Designing an antibody against a bacterial glutaredoxin

A methionine on one helix of this bacterial glutaredoxin, a small redox protein, lay against three aromatic side chains of the starting antibody Fv. Around it spread a mixed surface of hydrophobic residues, loop glycines, lysines and glutamates.

Target sequence: MAKVVIYTVDYCPYCNKAKKLLKEKCIEFEDHDITANETEGRKQLGEMLGIEGRVSVPQIIINGKHIGGYTDLKALDESGKLDELFNSPTN

Starting Fv: VH: EVQLVESGGGLVQPGGSLRLSCAASGFTFSLYIMHWVRQAPGKGLEWVGWIWALVDQKDYADSVKGRFTISADTSKNTAYLQMNSLRAEDTAVYYCARLFQRKDYWGQGTLVTVSS VL: DIQMTQSPSSLSASVGDRVTITCRASQDVISRFAWYQQKPGKAPKLLIYSASSLQSGVPSRFSGSGSGTDFTLTISSLQPEDFATYYCQQDLFTPSTFGQGTKVEIK

In silico complex, binder last:
Amino acid sequence: MAKVVIYTVDYCPYCNKAKKLLKEKCIEFEDHDITANETEGRKQLGEMLGIEGRVSVPQIIINGKHIGGYTDLKALDESGKLDELFNSPTN
Amino acid sequence: EVQLVESGGGLVQPGGSLRLSCAASGFTFSLYIMHWVRQAPGKGLEWVGWIWALVDQKDYADSVKGRFTISADTSKNTAYLQMNSLRAEDTAVYYCARLFQRKDYWGQGTLVTVSS
Amino acid sequence: DIQMTQSPSSLSASVGDRVTITCRASQDVISRFAWYQQKPGKAPKLLIYSASSLQSGVPSRFSGSGSGTDFTLTISSLQPEDFATYYCQQDLFTPSTFGQGTKVEIK
Repeated sequence: MAKVVIYTVDYCPYCNKAKKLLKEKCIEFEDHDITANETEGRKQLGEMLGIEGRVSVPQIIINGKHIGGYTDLKALDESGKLDELFNSPTN
Repeated sequence: EVQLVESGGGLVQPGGSLRLSCAASGFTFSLYIMHWVRQAPGKGLEWVGWIWALVDQKDYADSVKGRFTISADTSKNTAYLQMNSLRAEDTAVYYCARLFQRKDYWGQGTLVTVSS
Repeated sequence: DIQMTQSPSSLSASVGDRVTITCRASQDVISRFAWYQQKPGKAPKLLIYSASSLQSGVPSRFSGSGSGTDFTLTISSLQPEDFATYYCQQDLFTPSTFGQGTKVEIK
């Protein structure tokens, strides 16, 4: 089973769009909501991802691999690659 | 400064067990995805598995699944690779690494030799 | 698993030469693709991520190109410190897989 983590803040429209897309594809995910400690959460996320400067949300990690934000997830879905990750040859 | 130090390698007979440690300093390791990658002598790199303690997730390569277990001790800032039912083909230098798309940090590796 | 096939397996070159190493993935990996350098007795070092993005601190003589299944690492003017083994890696599908390596030797 593929493993999905999404970093979010609760007021972010693209975070909600990303979660909606995952739910529509019946993909389980862990929502790592950083709203309560947003400044530190974004700083830690930027360091983890190797992003200098301001890091945006959402940030989506699938099977331990950084996919990107909502637009990257959507592009992955539109290309059919998102489905391939969950019907992977490793099953 | 980010540092990773592997330890626990050595000579072991087939069917035996060994536990490797990856001690992290300069960062809180449980916030990051930590990988094990191995390299057989004179061969290429092979991903073994990863652990992400923050969200209690881990995964393994099929070649080691059921025999190897990755774990973490957050109080010691240390990850572990428990290797059971070892085979000759598990002979390799084992690296722990903090790998993400844009940055990599590697330990120096620890040699595991599985031989009669 | 996704097979990563590098070409050539080894090459000999002189300081100042332009070196090109290729890698083919058995399936489309988009640009989820990296190049690593490894010197004897040392851990690998990331050179190129996302097929063409240069890692911080890597000299500009290194460049990567390609997408999908065919990828290229180019060293525009080989330096003494560039004699090493180079590995390609796909990181879209689990397990992440590496090419067999290309050893770059002094001619």

That methionine was Met48, counting sequentially along each chain, as is also done here for the antibody. All structures and binding changes were computed, not measured. Each mutant was made from, and compared with, the best design so far, called the incumbent. Antibody residues are marked heavy-chain or light-chain, and unmarked residues belong to the target.

1. Light-chain R32Y replaced a CDR-L1 arginine that hydrogen-bonded to the His66 backbone, and light-chain F93Y replaced a CDR-L3 phenylalanine resting on Leu85. This form of the binder was predicted to grip the target more tightly, and it became the incumbent. Light-chain Tyr32 lay against Ile67 and hydrogen-bonded to its backbone, while light-chain Tyr93 kept Leu85 and added a hydrogen bond to Glu84. Together these gains apparently outweighed hydrogen bonds lost elsewhere, to Lys81 and Lys65.

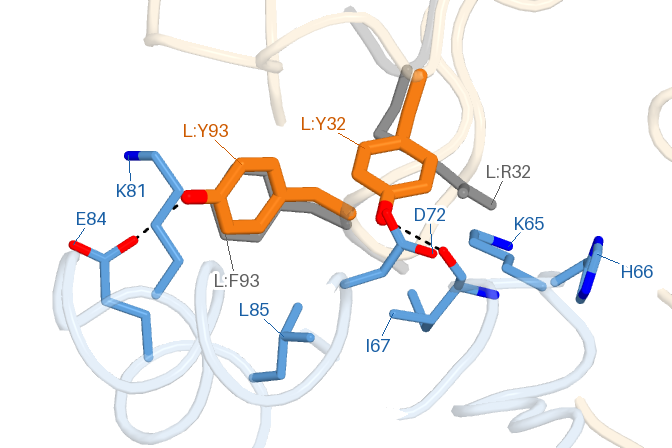
Light-chain R32Y and F93Y, with old side chains in gray, new ones in orange, and target residues including His66, Ile67, Glu84 and Leu85 in blue. In every panel, a dashed line is a polar contact in that particular model; the discussion ignores those that don't recur across predictions.

2. Heavy-chain F100Y added a hydroxyl to the CDR-H3 ring that touched Met48, Leu49, Ile61 and His66. After the substitution, the binder was expected to hold on about as tightly as the incumbent, which stayed. The tyrosine lost Ile61 but kept the other contacts, suggesting that reaching Ile61 from here mattered little.

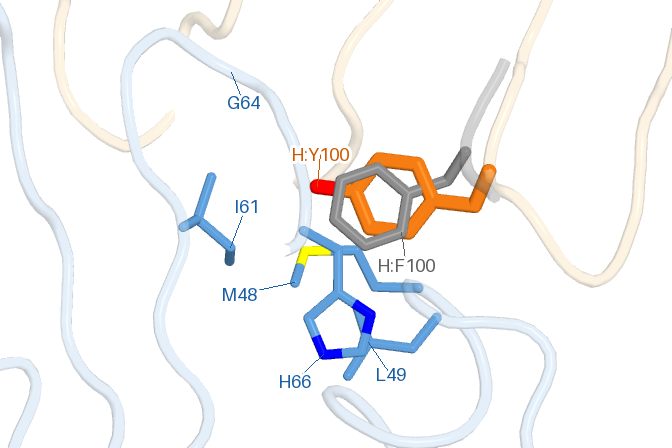
Heavy-chain F100Y beside Met48, Leu49, Ile61 and His66.

3. Light-chain L92S put serine in place of a CDR-L3 leucine that leaned on Leu85. The predicted binding outlook was strongly negative, and the mutant was dropped. No reliable bound structure emerged, but a small polar side chain plausibly could not replace leucine's hydrophobic contact.

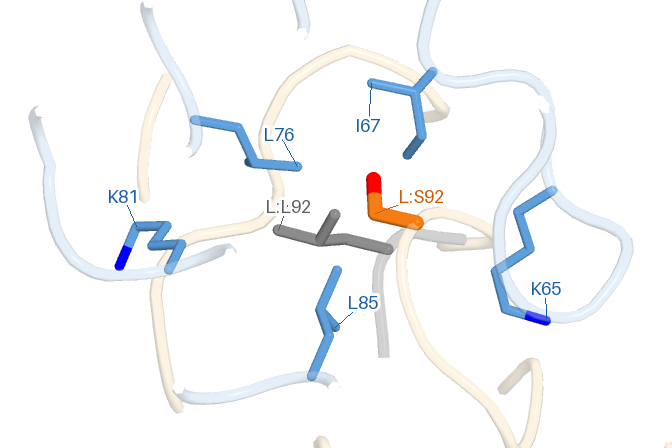
Light-chain L92S overlaid on the earlier design's pose, near Leu76 and Leu85.

4. Heavy-chain I33L changed the CDR-H1 isoleucine lying against Gly64. The leucine form was predicted to grip far less tightly than the incumbent and was set aside. Its placement on the target was uncertain. Because the two side chains are isomers, shape probably mattered more than hydrophobicity against this glycine.

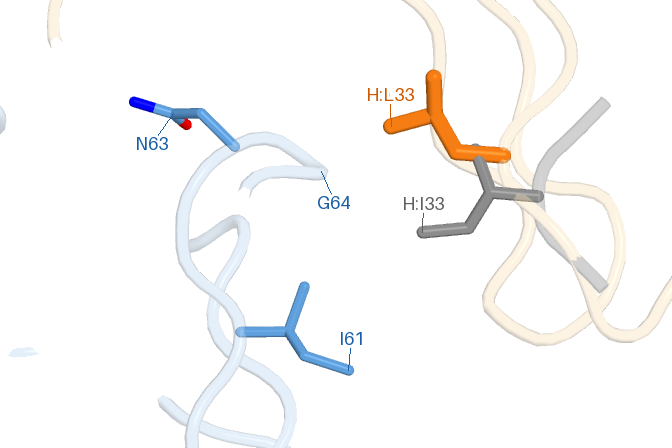
Heavy-chain I33L beside Ile61, Asn63 and Gly64.

5. Heavy-chain L31R and Y32F altered neighbors in CDR-H1, where the leucine touched Gln44 and the tyrosine lay against Glu47 and Met48, hydrogen-bonding to the glutamate. With both substitutions, the binder was computed to hold on more tightly than the incumbent, and replaced it. The new residues kept the packing but gave up the hydrogen bond. Elsewhere, heavy-chain Trp52 regained a contact with Met48, and heavy-chain Phe100 reached Lys65. A positive charge near Glu47 may have helped, though neither substitution was tested alone.

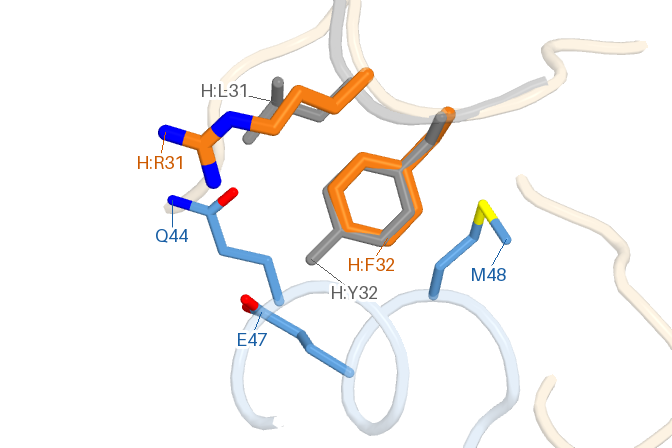
Heavy-chain L31R and Y32F with Gln44, Glu47 and Met48.

6. Light-chain D28Q neutralized a CDR-L1 aspartate salt-bridged to Lys81, and light-chain T94S trimmed a CDR-L3 threonine that only grazed Asn63 and Lys65. The computed outlook for binding was much poorer, so the incumbent stood. The complex could not be modelled with confidence. Losing the charge pair was a reasonable suspect, although the serine may have contributed.

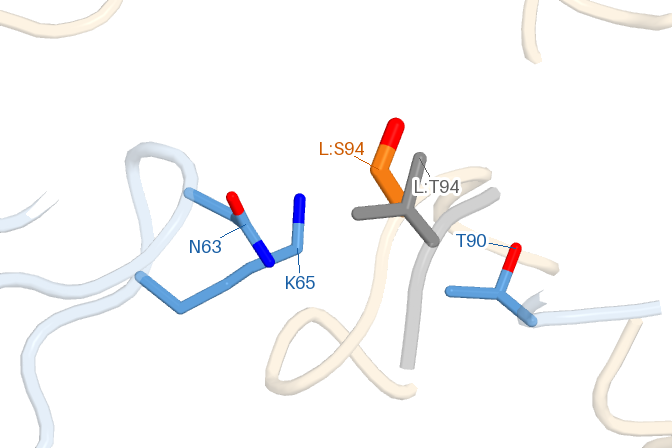
Light-chain T94S overlaid on the earlier design's pose, near Asn63, Lys65 and Thr90.

7. Light-chain I30A shortened a CDR-L1 isoleucine that rested on Lys81. The alanine form was predicted to grip more tightly and became the incumbent. Alanine hardly reached Lys81, but light-chain Leu92 now met Leu76. Removing bulk may have let the neighboring loop settle against that hydrophobic residue.

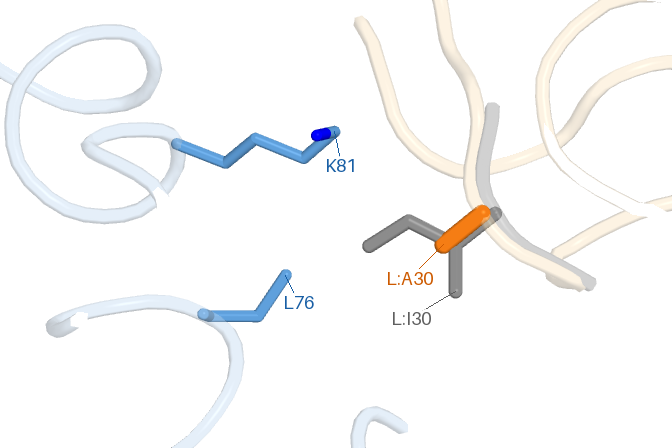
Light-chain I30A with Leu76 and Lys81.

8. Heavy-chain F100Y and K103T changed two CDR-H3 residues: the phenylalanine touching Met48, Leu49, Ile61, Lys65 and His66, and a lysine against Gly50. Afterward the binder was expected to hold on more loosely than the incumbent, and neither was kept. Threonine still met Gly50, while tyrosine lost Ile61 and Lys65. Since the tyrosine alone had been neutral, suspicion fell on the threonine, though the surrounding design had changed in between.

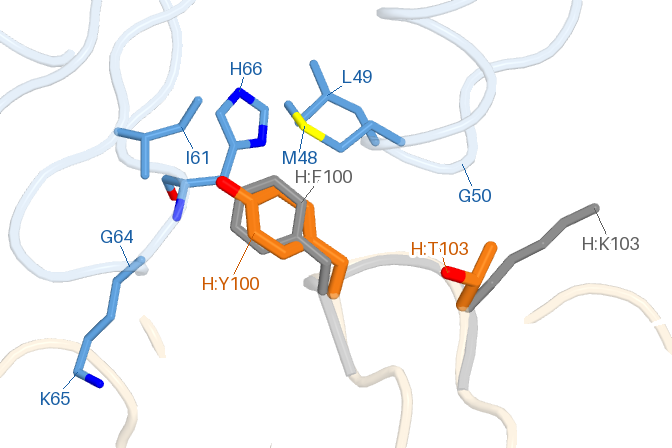
Heavy-chain F100Y and K103T near Met48, Leu49, Gly50 and His66.

9. Heavy-chain F100I replaced the same ring beside Met48 and Leu49, while light-chain Y93S replaced the tyrosine that engaged Glu84 and Leu85. The predicted binding outlook was sharply negative, and the pair was discarded. There was no dependable structure to inspect. Removing an aromatic ring from each chain could have cost packing at either site.

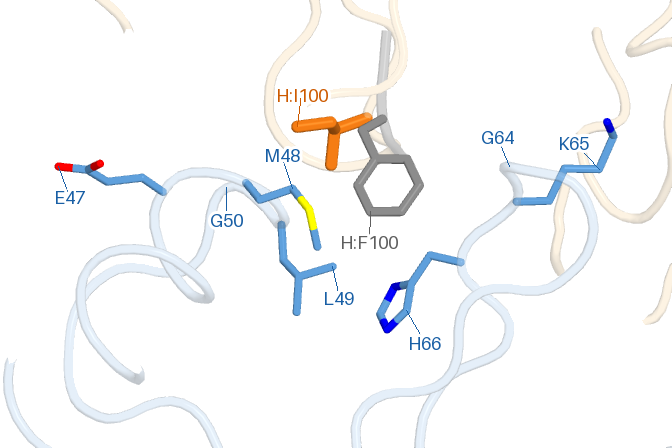
Heavy-chain F100I overlaid on the earlier design's pose, near Met48, Leu49 and His66.

10. Heavy-chain Q57V changed a CDR-H2 glutamine lying against Lys3, and light-chain Y93H changed the tyrosine at Glu84 and Leu85. This form was computed to grip far less tightly and was rejected. Valine made no lasting target contact, and histidine only brushed Lys65, Glu84 and Leu85. A new hydrogen bond from heavy-chain Arg31 to Gln44 apparently could not make up for those losses.

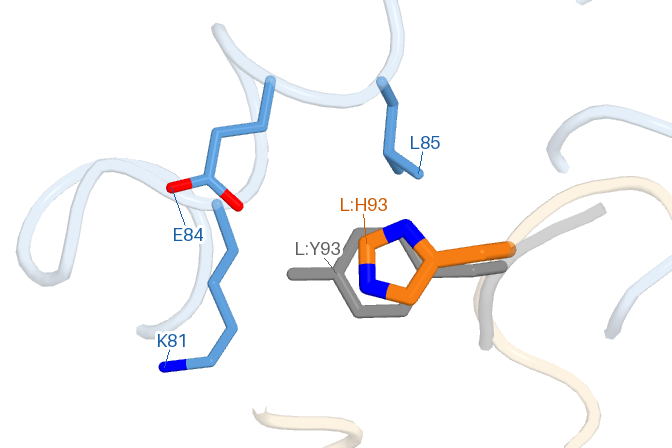
Light-chain Y93H with Lys81, Glu84 and Leu85.

11. Heavy-chain K58D reversed the charge of a CDR-H2 lysine that scarcely met Lys3, and light-chain Y93G removed the side chain contacting Glu84 and Leu85. After these substitutions, the binder was predicted to hold on much more loosely than the incumbent, which remained. Its bound position was unresolved. Glycine offers neither ring nor hydroxyl and may have loosened the loop, but the charge reversal could also have hurt.

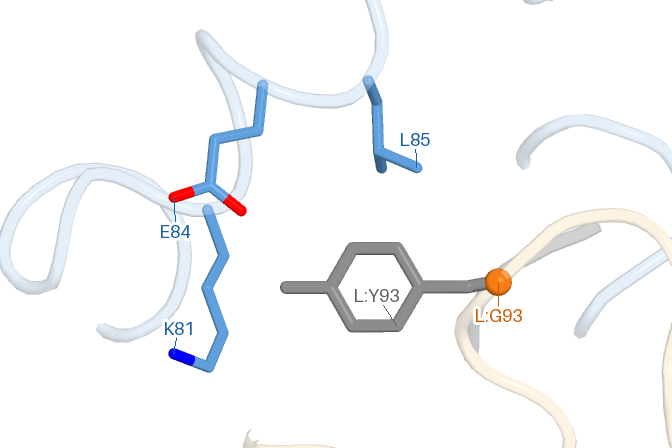
Light-chain Y93G beside Lys81, Glu84 and Leu85.

12. Heavy-chain R31K replaced an arginine that touched Gln44 and by now formed a salt bridge with Glu47, while heavy-chain R102Y replaced a CDR-H3 arginine lying over Gly50 and Ile51. The modelled binding outlook was negative, and both arginines stayed. Tyrosine preserved the loop contacts, but the new lysine lacked the salt bridge and merely skimmed Gln44 and Met48. Heavy-chain Lys103 also left Gly50. Arginine's longer reach toward Glu47 may have mattered as well as its charge.

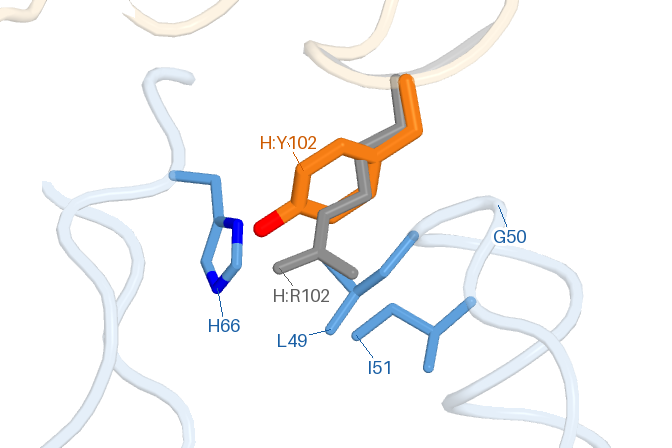
Heavy-chain R102Y with Leu49, Gly50, Ile51 and His66.

13. Heavy-chain F32Y and light-chain Y93F restored two starting residues, replacing the phenylalanine on Glu47 and Met48 and the tyrosine on Glu84 and Leu85. This form was expected to grip less tightly and was not kept. Light-chain Phe93 touched both its neighbors but could not hydrogen-bond to Glu84. Heavy-chain Tyr32 met only Met48, and heavy-chain Arg31 lost its packing against Gln44. The pair seemed to trade a useful hydroxyl for an idle one.

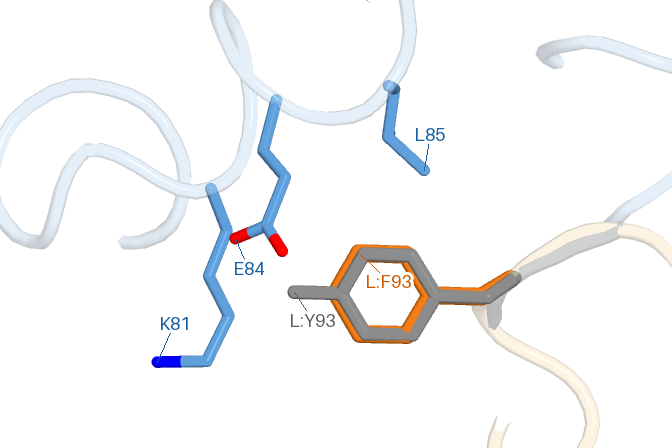
Light-chain Y93F near Lys81, Glu84 and Leu85.

14. Heavy-chain F32W enlarged the ring against Glu47 and Met48, and heavy-chain V55I enlarged a CDR-H2 valine touching Val5 and Glu30. With both, the binder was computed to hold on far more loosely than the incumbent, and it was dropped. The new tryptophan kept its partners, but isoleucine made only glancing contacts. Heavy-chain Arg31, Trp52 and Lys103 lost their packing against Gln44, Met48 and Gly50, respectively, suggesting that added bulk had shifted the heavy-chain loops.

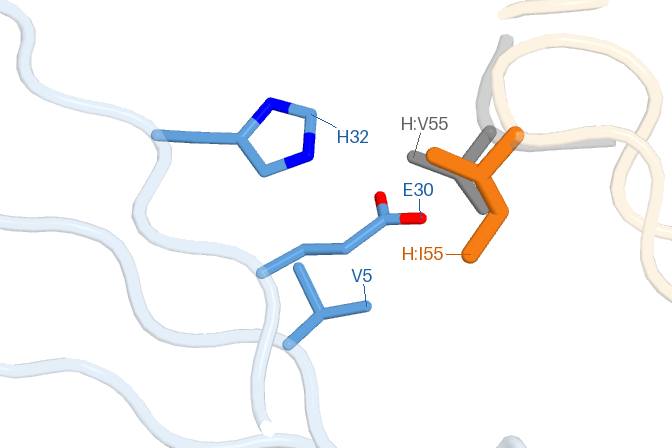
Heavy-chain V55I with Val5, Glu30 and His32.

15. Heavy-chain Q101S shortened a CDR-H3 glutamine that lay against His66 and hydrogen-bonded to it, while light-chain Y93S replaced the tyrosine at Glu84 and Leu85. The predicted outlook for binding was far worse, leaving the incumbent in place. No trustworthy arrangement of the complex emerged. Serine can form hydrogen bonds, but it was probably too short to reach the former partners.

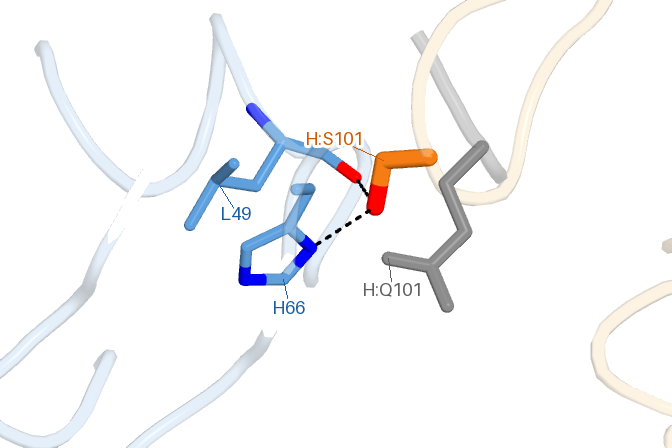
Heavy-chain Q101S beside Leu49 and His66.

16. Heavy-chain V55N put a polar amide in place of the valine on Val5 and Glu30, and light-chain Y32L replaced the tyrosine that touched Ile67 and bonded to its backbone. This form was predicted to grip much less tightly and was set aside. Its contacts could not be assigned reliably. Leucine's side chain cannot hydrogen-bond and asparagine is a poor match for Val5, so either could have been responsible.

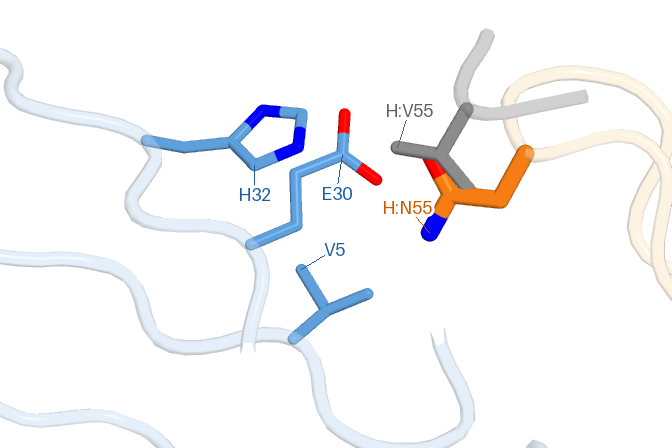
Heavy-chain V55N near Val5, Glu30 and His32.

17. Light-chain D28E lengthened the acidic side chain paired with Lys81 by one methylene. After the substitution, the binder was expected to hold on far more loosely than the incumbent, so aspartate stayed. No convincing bound structure was found. With the charge unchanged, the result suggested that side-chain length or loop geometry mattered here.

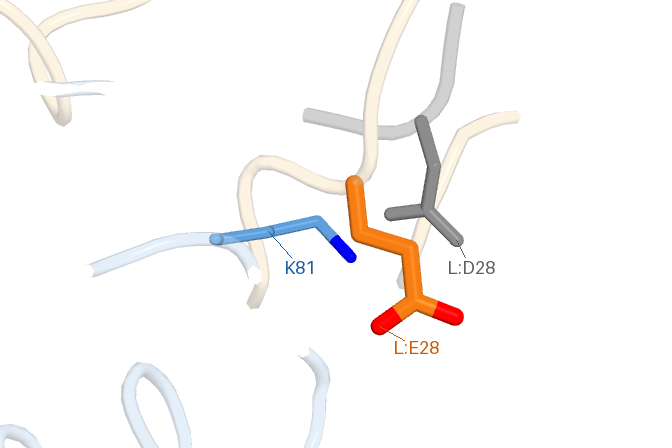
Light-chain D28E overlaid on the earlier design's pose, beside Lys81.

18. Heavy-chain D56P changed a CDR-H2 aspartate with no consistent target contact, and heavy-chain F100L replaced the ring touching Met48, Leu49, Ile61, Lys65 and His66. The predicted binding outlook was positive, and this mutant became the incumbent. Proline made no lasting contact either, leucine kept only Met48 and Leu49, and heavy-chain Val55 lost Glu30, so the contacts did not explain the gain. Proline may have stiffened its loop, or leucine may have fitted with less strain.

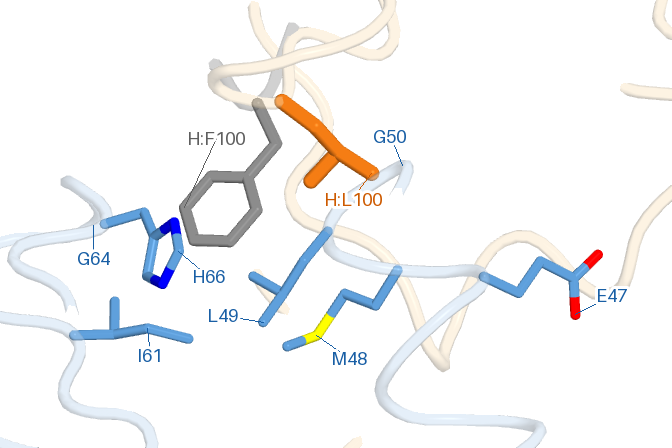
Heavy-chain F100L among Met48, Leu49, Ile61 and His66.

That mutant was the best design overall, with a confidently modelled interface and predicted binding far better than at the start. It carried heavy-chain L31R, Y32F, D56P and F100L, along with light-chain I30A, R32Y and F93Y.

Final Fv: VH: EVQLVESGGGLVQPGGSLRLSCAASGFTFSRFIMHWVRQAPGKGLEWVGWIWALVPQKDYADSVKGRFTISADTSKNTAYLQMNSLRAEDTAVYYCARLLQRKDYWGQGTLVTVSS VL: DIQMTQSPSSLSASVGDRVTITCRASQDVASYFAWYQQKPGKAPKLLIYSASSLQSGVPSRFSGSGSGTDFTLTISSLQPEDFATYYCQQDLYTPSTFGQGTKVEIK

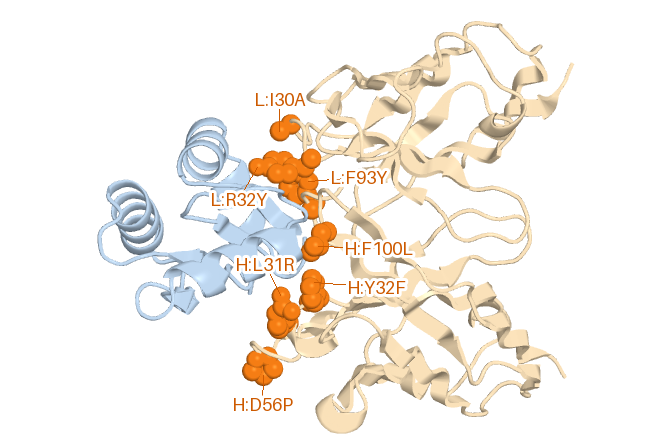
The whole final complex, with the target in pale blue, the binder in pale orange, and side chains that differ from the start as orange spheres.

Against this target, the predictions favored a closely fitted hydrophobic center. Heavy-chain Phe32, Trp52 and Leu100 gathered around Met48, heavy-chain Ile33 and Trp50 covered Gly64, and heavy-chain Val55 met Val5. Heavy-chain position 100 did not need an aromatic ring, at least with proline at heavy-chain position 56. Near Leu76, the preference was for light-chain Leu92 accompanied by a small residue at light-chain position 30.

Around that center, the favored designs placed polar groups within reach of specific partners. Heavy-chain Arg31 paired with Glu47, light-chain Asp28 with Lys81, and light-chain Asp91, which was never varied, with Lys65. Hydrogen bonds came with packing where heavy-chain Gln101 met His66, light-chain Tyr32 met Ile67, and light-chain Tyr93 met Glu84 and leaned on Leu85.

The clearest things to avoid, each predicted to be very costly on its own, were serine at light-chain position 92, leucine at heavy-chain position 33 and glutamate at light-chain position 28. The predictions also disfavored every replacement of light-chain Tyr93 and extra bulk at heavy-chain positions 32 and 55, though that evidence came only from paired substitutions. On this surface, side-chain length and shape appeared to matter even when charge and hydrophobicity were preserved.